Mutating a minibinder against a bacterial deaminase-reductase domain protein

The target was a bacterial bifunctional deaminase-reductase C-terminal domain-containing protein.

Target sequence: MGNIILYLHKSLDGVVSDPQRWMRFGDDMLEDALAYYDTLDTVVVGGHTYRSMAEYWQAAEKTSVSLLERAFARKINRINKIVLTRSPMELVWNHSQQLLLSDRETLIRDMEKLKRESGGKHISVESGIRTWRLFLQAGLFDEMRLFVHPVIAGQGEKLFSGLEPEVSMRLQNRIDFEGGVVLLHYRRA

Starting binder, 63 residues: METRLEQLKRILRNALEKEGAEGYADAKLFIAIAYMSGGGISEEEFEELKEFANELVEEAKEQ

In silico complex, binder last:
Amino acid sequence: MGNIILYLHKSLDGVVSDPQRWMRFGDDMLEDALAYYDTLDTVVVGGHTYRSMAEYWQAAEKTSVSLLERAFARKINRINKIVLTRSPMELVWNHSQQLLLSDRETLIRDMEKLKRESGGKHISVESGIRTWRLFLQAGLFDEMRLFVHPVIAGQGEKLFSGLEPEVSMRLQNRIDFEGGVVLLHYRRA
Amino acid sequence: METRLEQLKRILRNALEKEGAEGYADAKLFIAIAYMSGGGISEEEFEELKEFANELVEEAKEQ
């Protein structure tokens, strides 16, 4: 049975909004993403970001001058995708399936089915502050891969505020990237 | 043929128009990815794109 992994970035002071202000992304992080994607069966994307992701990565596969970016684009364009929406939408990205959100209980059941059917590979929650918040609030995660960037953003939206009860995590691994980004890999205790 | 900069501007505008403030906020990630991956846009284009993003939000507020 596969695990649900929250895959997200934040600033040093915990901001998750406006990533163009504080995110430091480099080739070593793309190499990590390539290896990470080999462990995945499915990625979950939010309905509000789905089209932008599809447009960006499909174009990147064809036209990026970066060999690493093209290699990653090939993976994300071919991996199974579940898009979470509250209403029907056009599926413009290959290997996509829509999952209509109705209530928390149905979401939990649907995600548990995906975990059983994943062939031992994992499910990554990849997009959107609201989507990450939804999974956090529902307790629908087994692991977290959290990138901490070396910028104090000062202002912006924080992801973990309001979460109750406290959730204990156990550190599994840490990776230091050039430029001062740290990946923290936690499992739920 | 659309330049990388023109494509990113279109992605941001489409995200705002079709997905609202939430979709736009999430789409700004691609500004960072395109610049930092070393293959998408120059530093000058990155600054232009950030200014464009601010202008988009101001336009939306005026409507």

No binding was measured here; every structure and outcome is a computed prediction.

Trial 1 made E19T in the binder's first helix, where Glu19 had lain against the target's His48 and hydrogen-bonded to it. The mutation was predicted to destabilize the complex, and the starting design remained the running best. The variant could not be placed reliably on the target. Threonine is short, branched and uncharged, so it may have been a poor substitute for an acid near the target's His48 and Arg51.

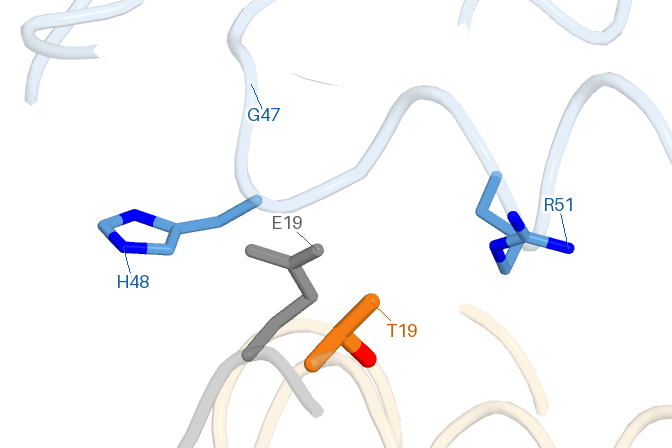
E19T with target Gly47, His48 and Arg51; in close-ups the old side chain is gray, the new one orange and the target's residues blue. Only one of the repeated predictions is pictured each time, with dashes for its possible hydrogen bonds; a bond that most other predictions lack is treated as absent in the text.

Trial 2 made D26F/I33F in the second helix. Binder Asp26 had touched target Thr49, and Ile33 had rested on target Tyr56 and Trp57. Taken together, the mutations appeared to favor predicted binding, and both were carried forward. Phe26 added target Met53 and Ser127, while Phe33 extended to target Phe25, Leu30 and Glu69. The larger rings probably covered more nonpolar surface, although the trial could not divide the credit between them.

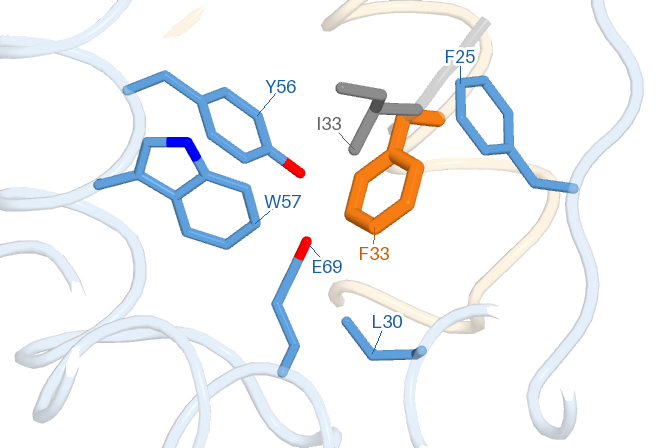
I33F with target Phe25, Leu30, Tyr56, Trp57 and Glu69.

Trial 3 made G39F in the loop after the second helix, where Gly39 had only grazed target Ser64, Val65 and Glu69. Compared with the running best, it produced looser predicted binding and was dropped. Phe39 reached target Leu30, Ser66 and Glu69, but binder Phe33 lost Tyr56 and Glu69, and binder Ala34 also lost Tyr56. With these neighbors, the ring seemed to gain its contacts at the expense of existing ones.

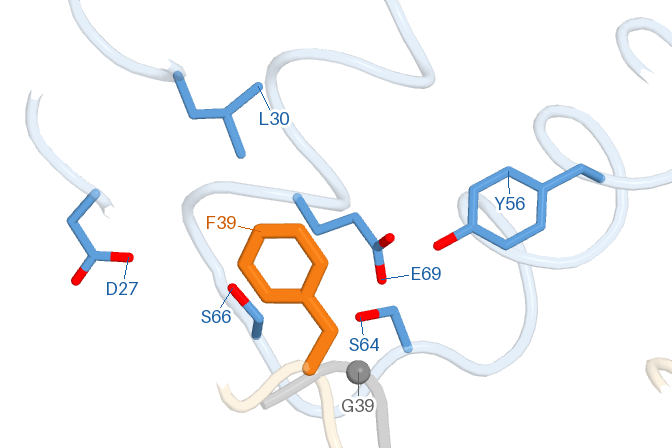
G39F with target Asp27, Leu30, Tyr56, Ser64, Ser66 and Glu69.

Trial 4 made R10K/E22H. Arg10, in the first helix, had brushed target Glu55, while Glu22, in the second, had touched target His48 and hydrogen-bonded to the backbone of Ile129. With both in place, predicted binding was far weaker than for the running best, and neither was kept. No trustworthy complex emerged. Lysine preserves arginine's charge, which makes the change to histidine the more drastic one, but neither mutation was tested alone.

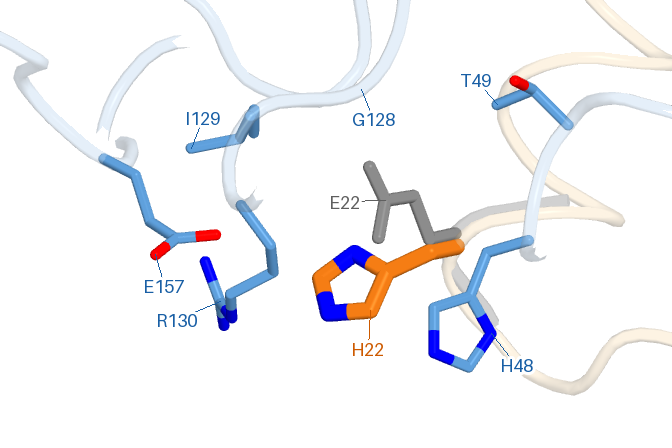
E22H with target His48, Thr49, Gly128, Ile129, Arg130 and Glu157.

Trial 5 made F26M, replacing the binder ring that lay against target Thr49, Met53 and Ser127. According to the model, this likely diminished binding greatly, so Phe26 stayed. The variant's position on the target was uncertain. Methionine is also hydrophobic, but it is slender and flexible, which suggests that this patch favored the broad, rigid face of a ring.

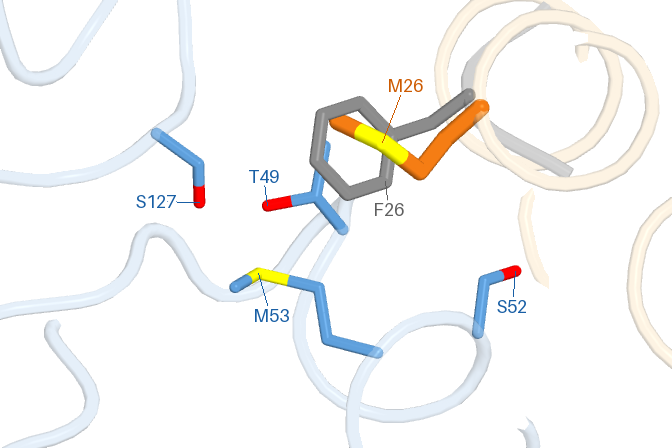
F26M with target Thr49, Ser52, Met53 and Ser127.

Trial 6 made E22Q, at the binder glutamate that touched target His48 and bonded to the Ile129 backbone. The predicted stability of the complex was essentially unchanged, and Glu22 was retained. Gln22 kept His48 but not the backbone bond. Binder Glu19 lost several contacts, while Arg4 gained target Tyr56 and Phe30 gained target Ser52. A negative charge at position 22 therefore seemed dispensable, at least when the replacement had a similar shape.

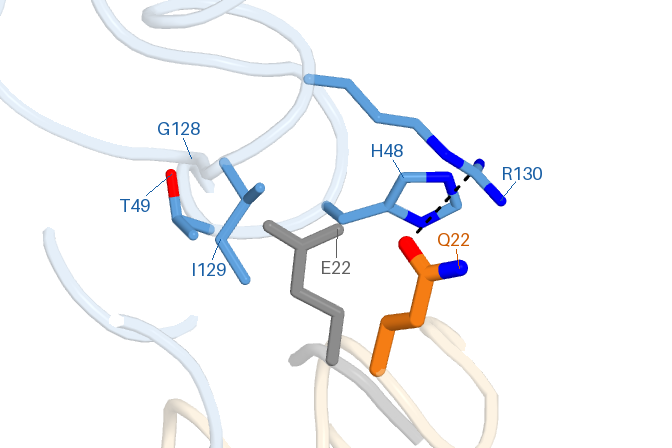
E22Q with target His48, Thr49, Gly128, Ile129 and Arg130.

Trial 7 made Q7Y/N14S in the first helix. Binder Gln7 had hydrogen-bonded to target Thr63, and Asn14 to target Glu55. As a pair, they appeared to disfavor predicted binding strongly and were discarded. The model found no dependable arrangement for the complex. Tyrosine may have been too bulky, or serine too short to reach Glu55, but the two possibilities could not be separated.

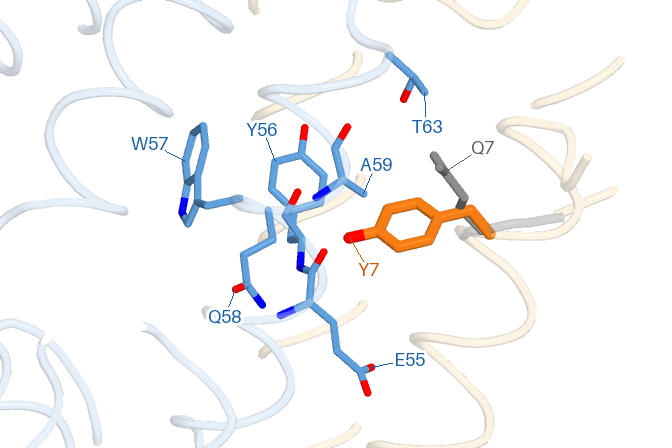
Q7Y, with the variant laid onto the earlier design's pose, beside target Glu55, Tyr56, Trp57, Gln58, Ala59 and Thr63.

Trial 8 made I11L/A25S. Ile11, in the first helix, had rested on target Glu55 and Tyr56, and Ala25, in the second, had skimmed target Asp18 and Gln20. Compared with the running best, the pair produced tighter predicted binding, and both were adopted. Leu11 added target Ser52, and Ser25 hydrogen-bonded to Asp18 and Gln20. Serine offers a hydroxyl for little extra bulk, which plausibly suited this polar spot, though its contribution was not isolated.

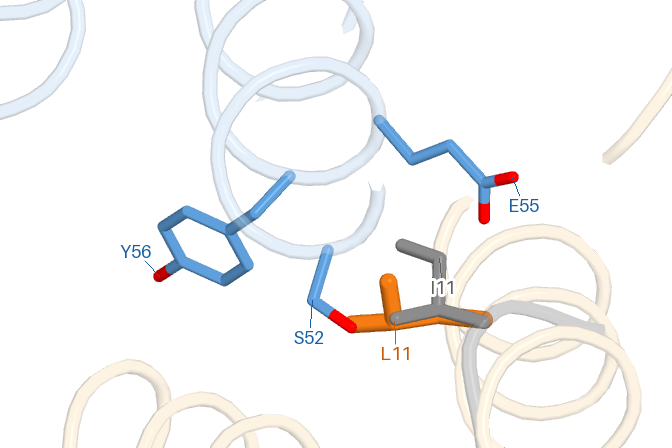
I11L with target Ser52, Glu55 and Tyr56.

Trial 9 made F30L in the second helix, where binder Phe30 had touched target Ser52, Met53, Tyr56 and Trp57. With leucine in place, predicted binding was stronger than for the running best, and the mutation was kept. Binder Leu30 touched only Ser52 and Tyr56, so the contacts did not explain the gain. Perhaps a smaller side chain sat more comfortably between the binder's Phe26 and Phe33, each about a helical turn away.

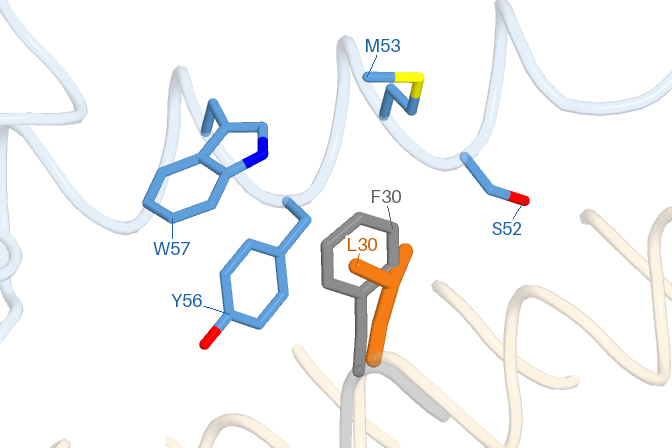
F30L with target Ser52, Met53, Tyr56 and Trp57.

Trial 10 made G39F on this newer background, where the loop glycine lightly contacted target Ser64, Val65, Ser66 and Glu69. From what the model said, it likely diminished binding sharply, and it was not kept. Phe39 again met target Leu30, Ser66 and Glu69, while binder Phe33 lost its contact with Glu69 and binder Ser37 lost its hydrogen bond to it. The ring may have competed with these particular neighbors for room.

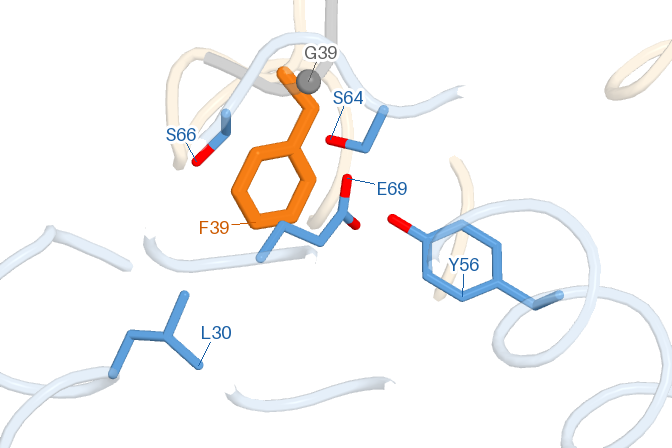
G39F with target Leu30, Tyr56, Ser64, Ser66 and Glu69.

Trial 11 made S37M near the end of the second helix, where Ser37 had hydrogen-bonded to target Glu69. The mutation left the predicted stability of the complex about the same, and the running best stood. Met37 lay along target Phe25, Gly26, Asp27 and Leu30 instead. The added packing may have roughly repaid the lost hydrogen bond.

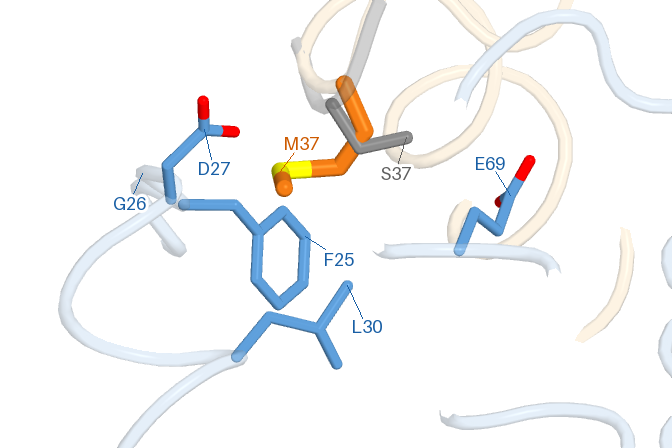
S37M with target Phe25, Gly26, Asp27, Leu30 and Glu69.

Trial 12 made R4V/E22D/K28Q. In the first helix, Arg4 had touched target Ala60 and formed a salt bridge with Glu69. In the second, Glu22 had engaged target His48, the Ile129 backbone and, through a salt bridge, Arg130, while Lys28 had leaned on target Gln20. Together, the mutations appeared to disfavor predicted binding heavily, and none was kept. The binder had no reliable placement. Valine cannot form a salt bridge and aspartate has less reach than glutamate, but no single mutation could be blamed.

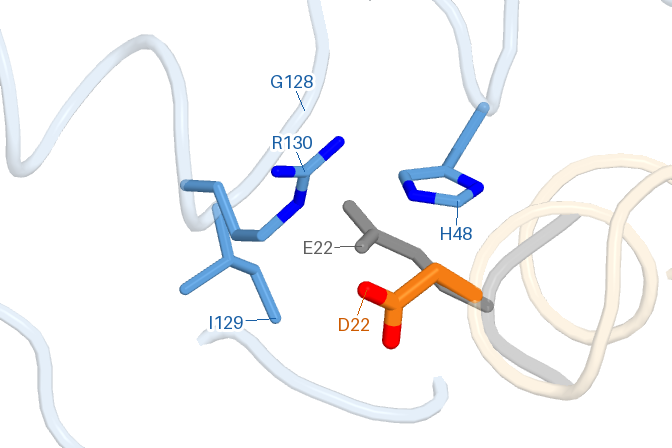
E22D with target His48, Gly128, Ile129 and Arg130.

Trial 13 made M36Q in the second helix, where Met36 had rested on target Phe25. Compared with the running best, it produced equivalent predicted binding and was set aside. Gln36 kept that contact and added a hydrogen bond to the Phe25 backbone, while binder Ser37 lost its bond to target Glu69. One polar interaction may simply have offset the other.

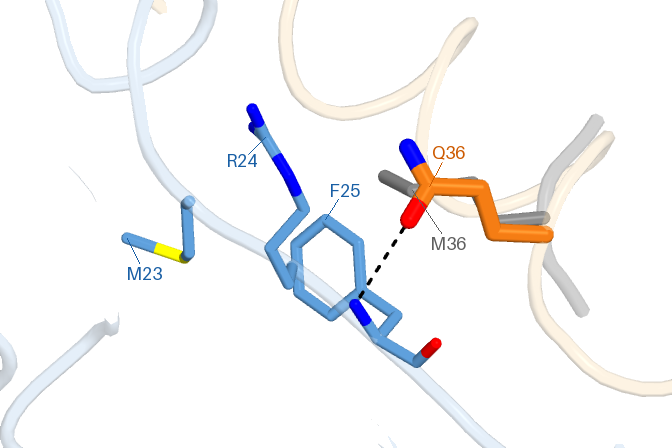
M36Q with target Met23, Arg24 and Phe25.

Trial 14 made A15L in the first helix, where Ala15 had made only glancing contact with target Ser52. With leucine in place, predicted binding was much weaker than for the running best, so alanine stayed. No credible pose was obtained. A light contact need not mean spare room, and leucine may have crowded the target or the binder's own helices.

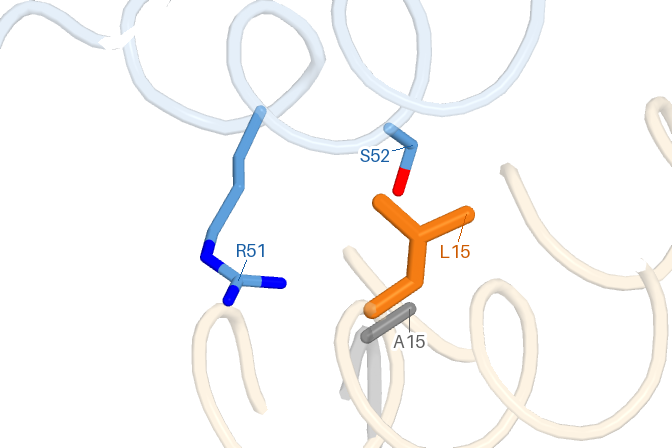
A15L, with the variant laid onto the earlier design's pose, beside target Arg51 and Ser52.

Trial 15 made E19D. Binder Glu19 had by then been touching target Arg51, with a backbone hydrogen bond to His48. According to the model, the mutation likely enhanced binding, and it joined the running best. Asp19 formed a salt bridge with Arg51, probably because the shorter side chain positioned its carboxylate better. Since threonine had fared worse here, shortness seemed useful only when the charge was preserved.

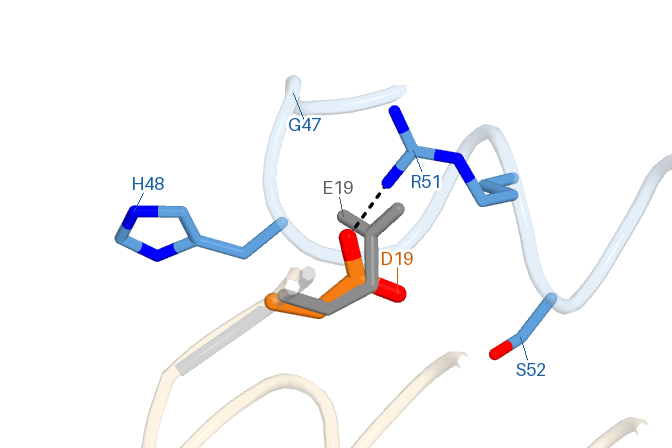
E19D with target Gly47, His48, Arg51 and Ser52.

Trial 16 made S25F/G38I. Binder Ser25 had hydrogen-bonded to target Asp18, and Gly38, in the loop, had just brushed target Asp27 and Ser66. The pair was predicted to destabilize the complex severely and was dropped. Phe25 of the binder touched Asp18 without the hydrogen bond, Ile38 met Asp27, and binder Ala34 lost its backbone bond to target Tyr56. Both mutations put nonpolar bulk against an acid, and isoleucine could also have strained the loop, so either might have been responsible.

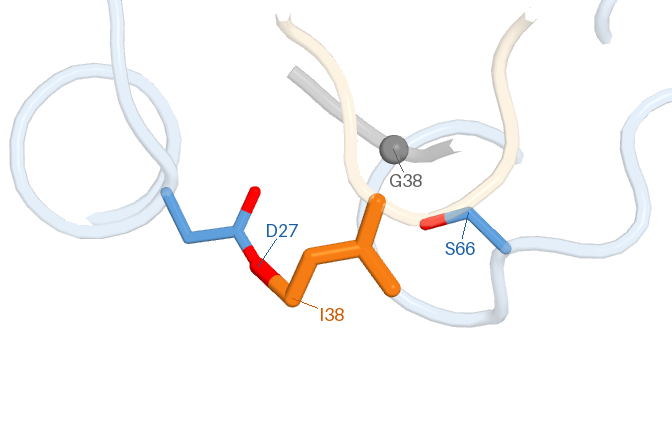
G38I with target Asp27 and Ser66.

Trial 17 made M36Q/S37M/G39F. Binder Met36 had rested on target Phe25, Ser37 had faintly touched target Phe25, Asp27, Leu30, Ser66 and Glu69, and Gly39 had grazed target Val65. Taken together, they appeared to favor predicted binding, and all were carried forward. Gln36 hydrogen-bonded to the backbone of target Met23 and Phe25, Met37 covered Phe25, Gly26, Asp27 and Leu30, and Phe39 met Leu30, Ser66 and Glu69. Binder Arg10 also gained a salt bridge with target Glu55, although Gln7 and Ala34 lost hydrogen bonds.

Singly, on earlier backgrounds, the first two mutations had been neutral and the third harmful. Met37 and Phe39 may have formed a joint nonpolar patch over the target's Leu30, with no serine at position 37 left to compete for Glu69. The background had changed too, so this cooperation remained an inference.

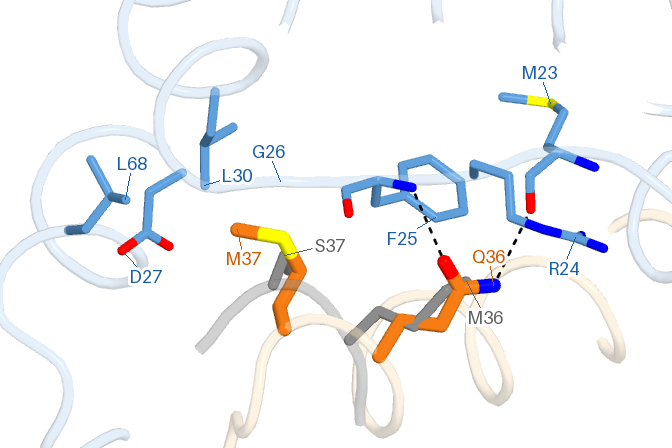
S37M and M36Q with target Met23, Arg24, Phe25, Gly26, Asp27, Leu30 and Leu68.

Trial 18 made L11I, restoring the original residue where binder Leu11 had lain against target Ser52, Glu55 and Tyr56. Compared with the running best, it produced equivalent predicted binding, and Leu11 stayed. Ile11 touched the same residues, so either isomer seemed to fit. This hinted that A25S had mattered more in trial 8, though the surroundings had since changed.

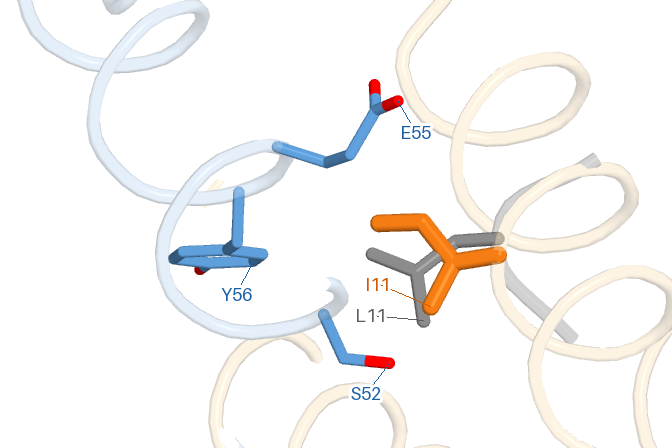
L11I with target Ser52, Glu55 and Tyr56.

The best design overall came from trial 17 and carried I11L/E19D/A25S/D26F/F30L/I33F/M36Q/S37M/G39F. It was predicted to bind far better than the start, with a confidently modelled interface.

Final binder: METRLEQLKRLLRNALEKDGAEGYSFAKLLIAFAYQMGFGISEEEFEELKEFANELVEEAKEQ

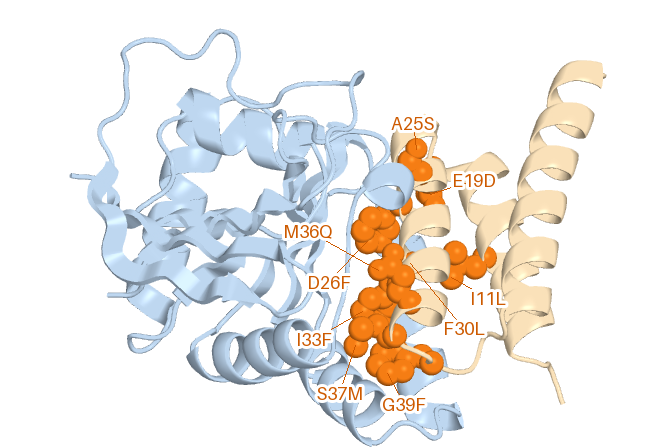
The whole final complex, with the target pale blue, the binder pale orange and the side chains that differ from the start as orange spheres.

For this target, the predictions favor a nonpolar center built around its Tyr56. On the binder, that means leucine or isoleucine at 11, leucine rather than phenylalanine at 30, and phenylalanine at 26, facing target Thr49 and Met53. The best design also has Phe33 reaching target Phe25, Leu30, Tyr56 and Trp57, with the unvaried Leu8 and Leu29 extending the nonpolar surface. Phe39 is favored only as part of the set with Gln36 and Met37.

Around that center, the predictions favor well-placed polar groups: aspartate at 19 for target Arg51, glutamate or glutamine at 22, and probably serine at 25 for target Asp18. Binder Arg4 and Arg10 pair with target Glu69 and Glu55, although their value was never isolated. The predictions argue against leucine at 15, threonine at 19, methionine at 26 and phenylalanine introduced alone at 39. On weaker evidence from combined mutations, they also discourage bulky nonpolar residues at 25 and 38, facing the target's aspartates, and replacing binder Gln7 and Asn14 with tyrosine and serine.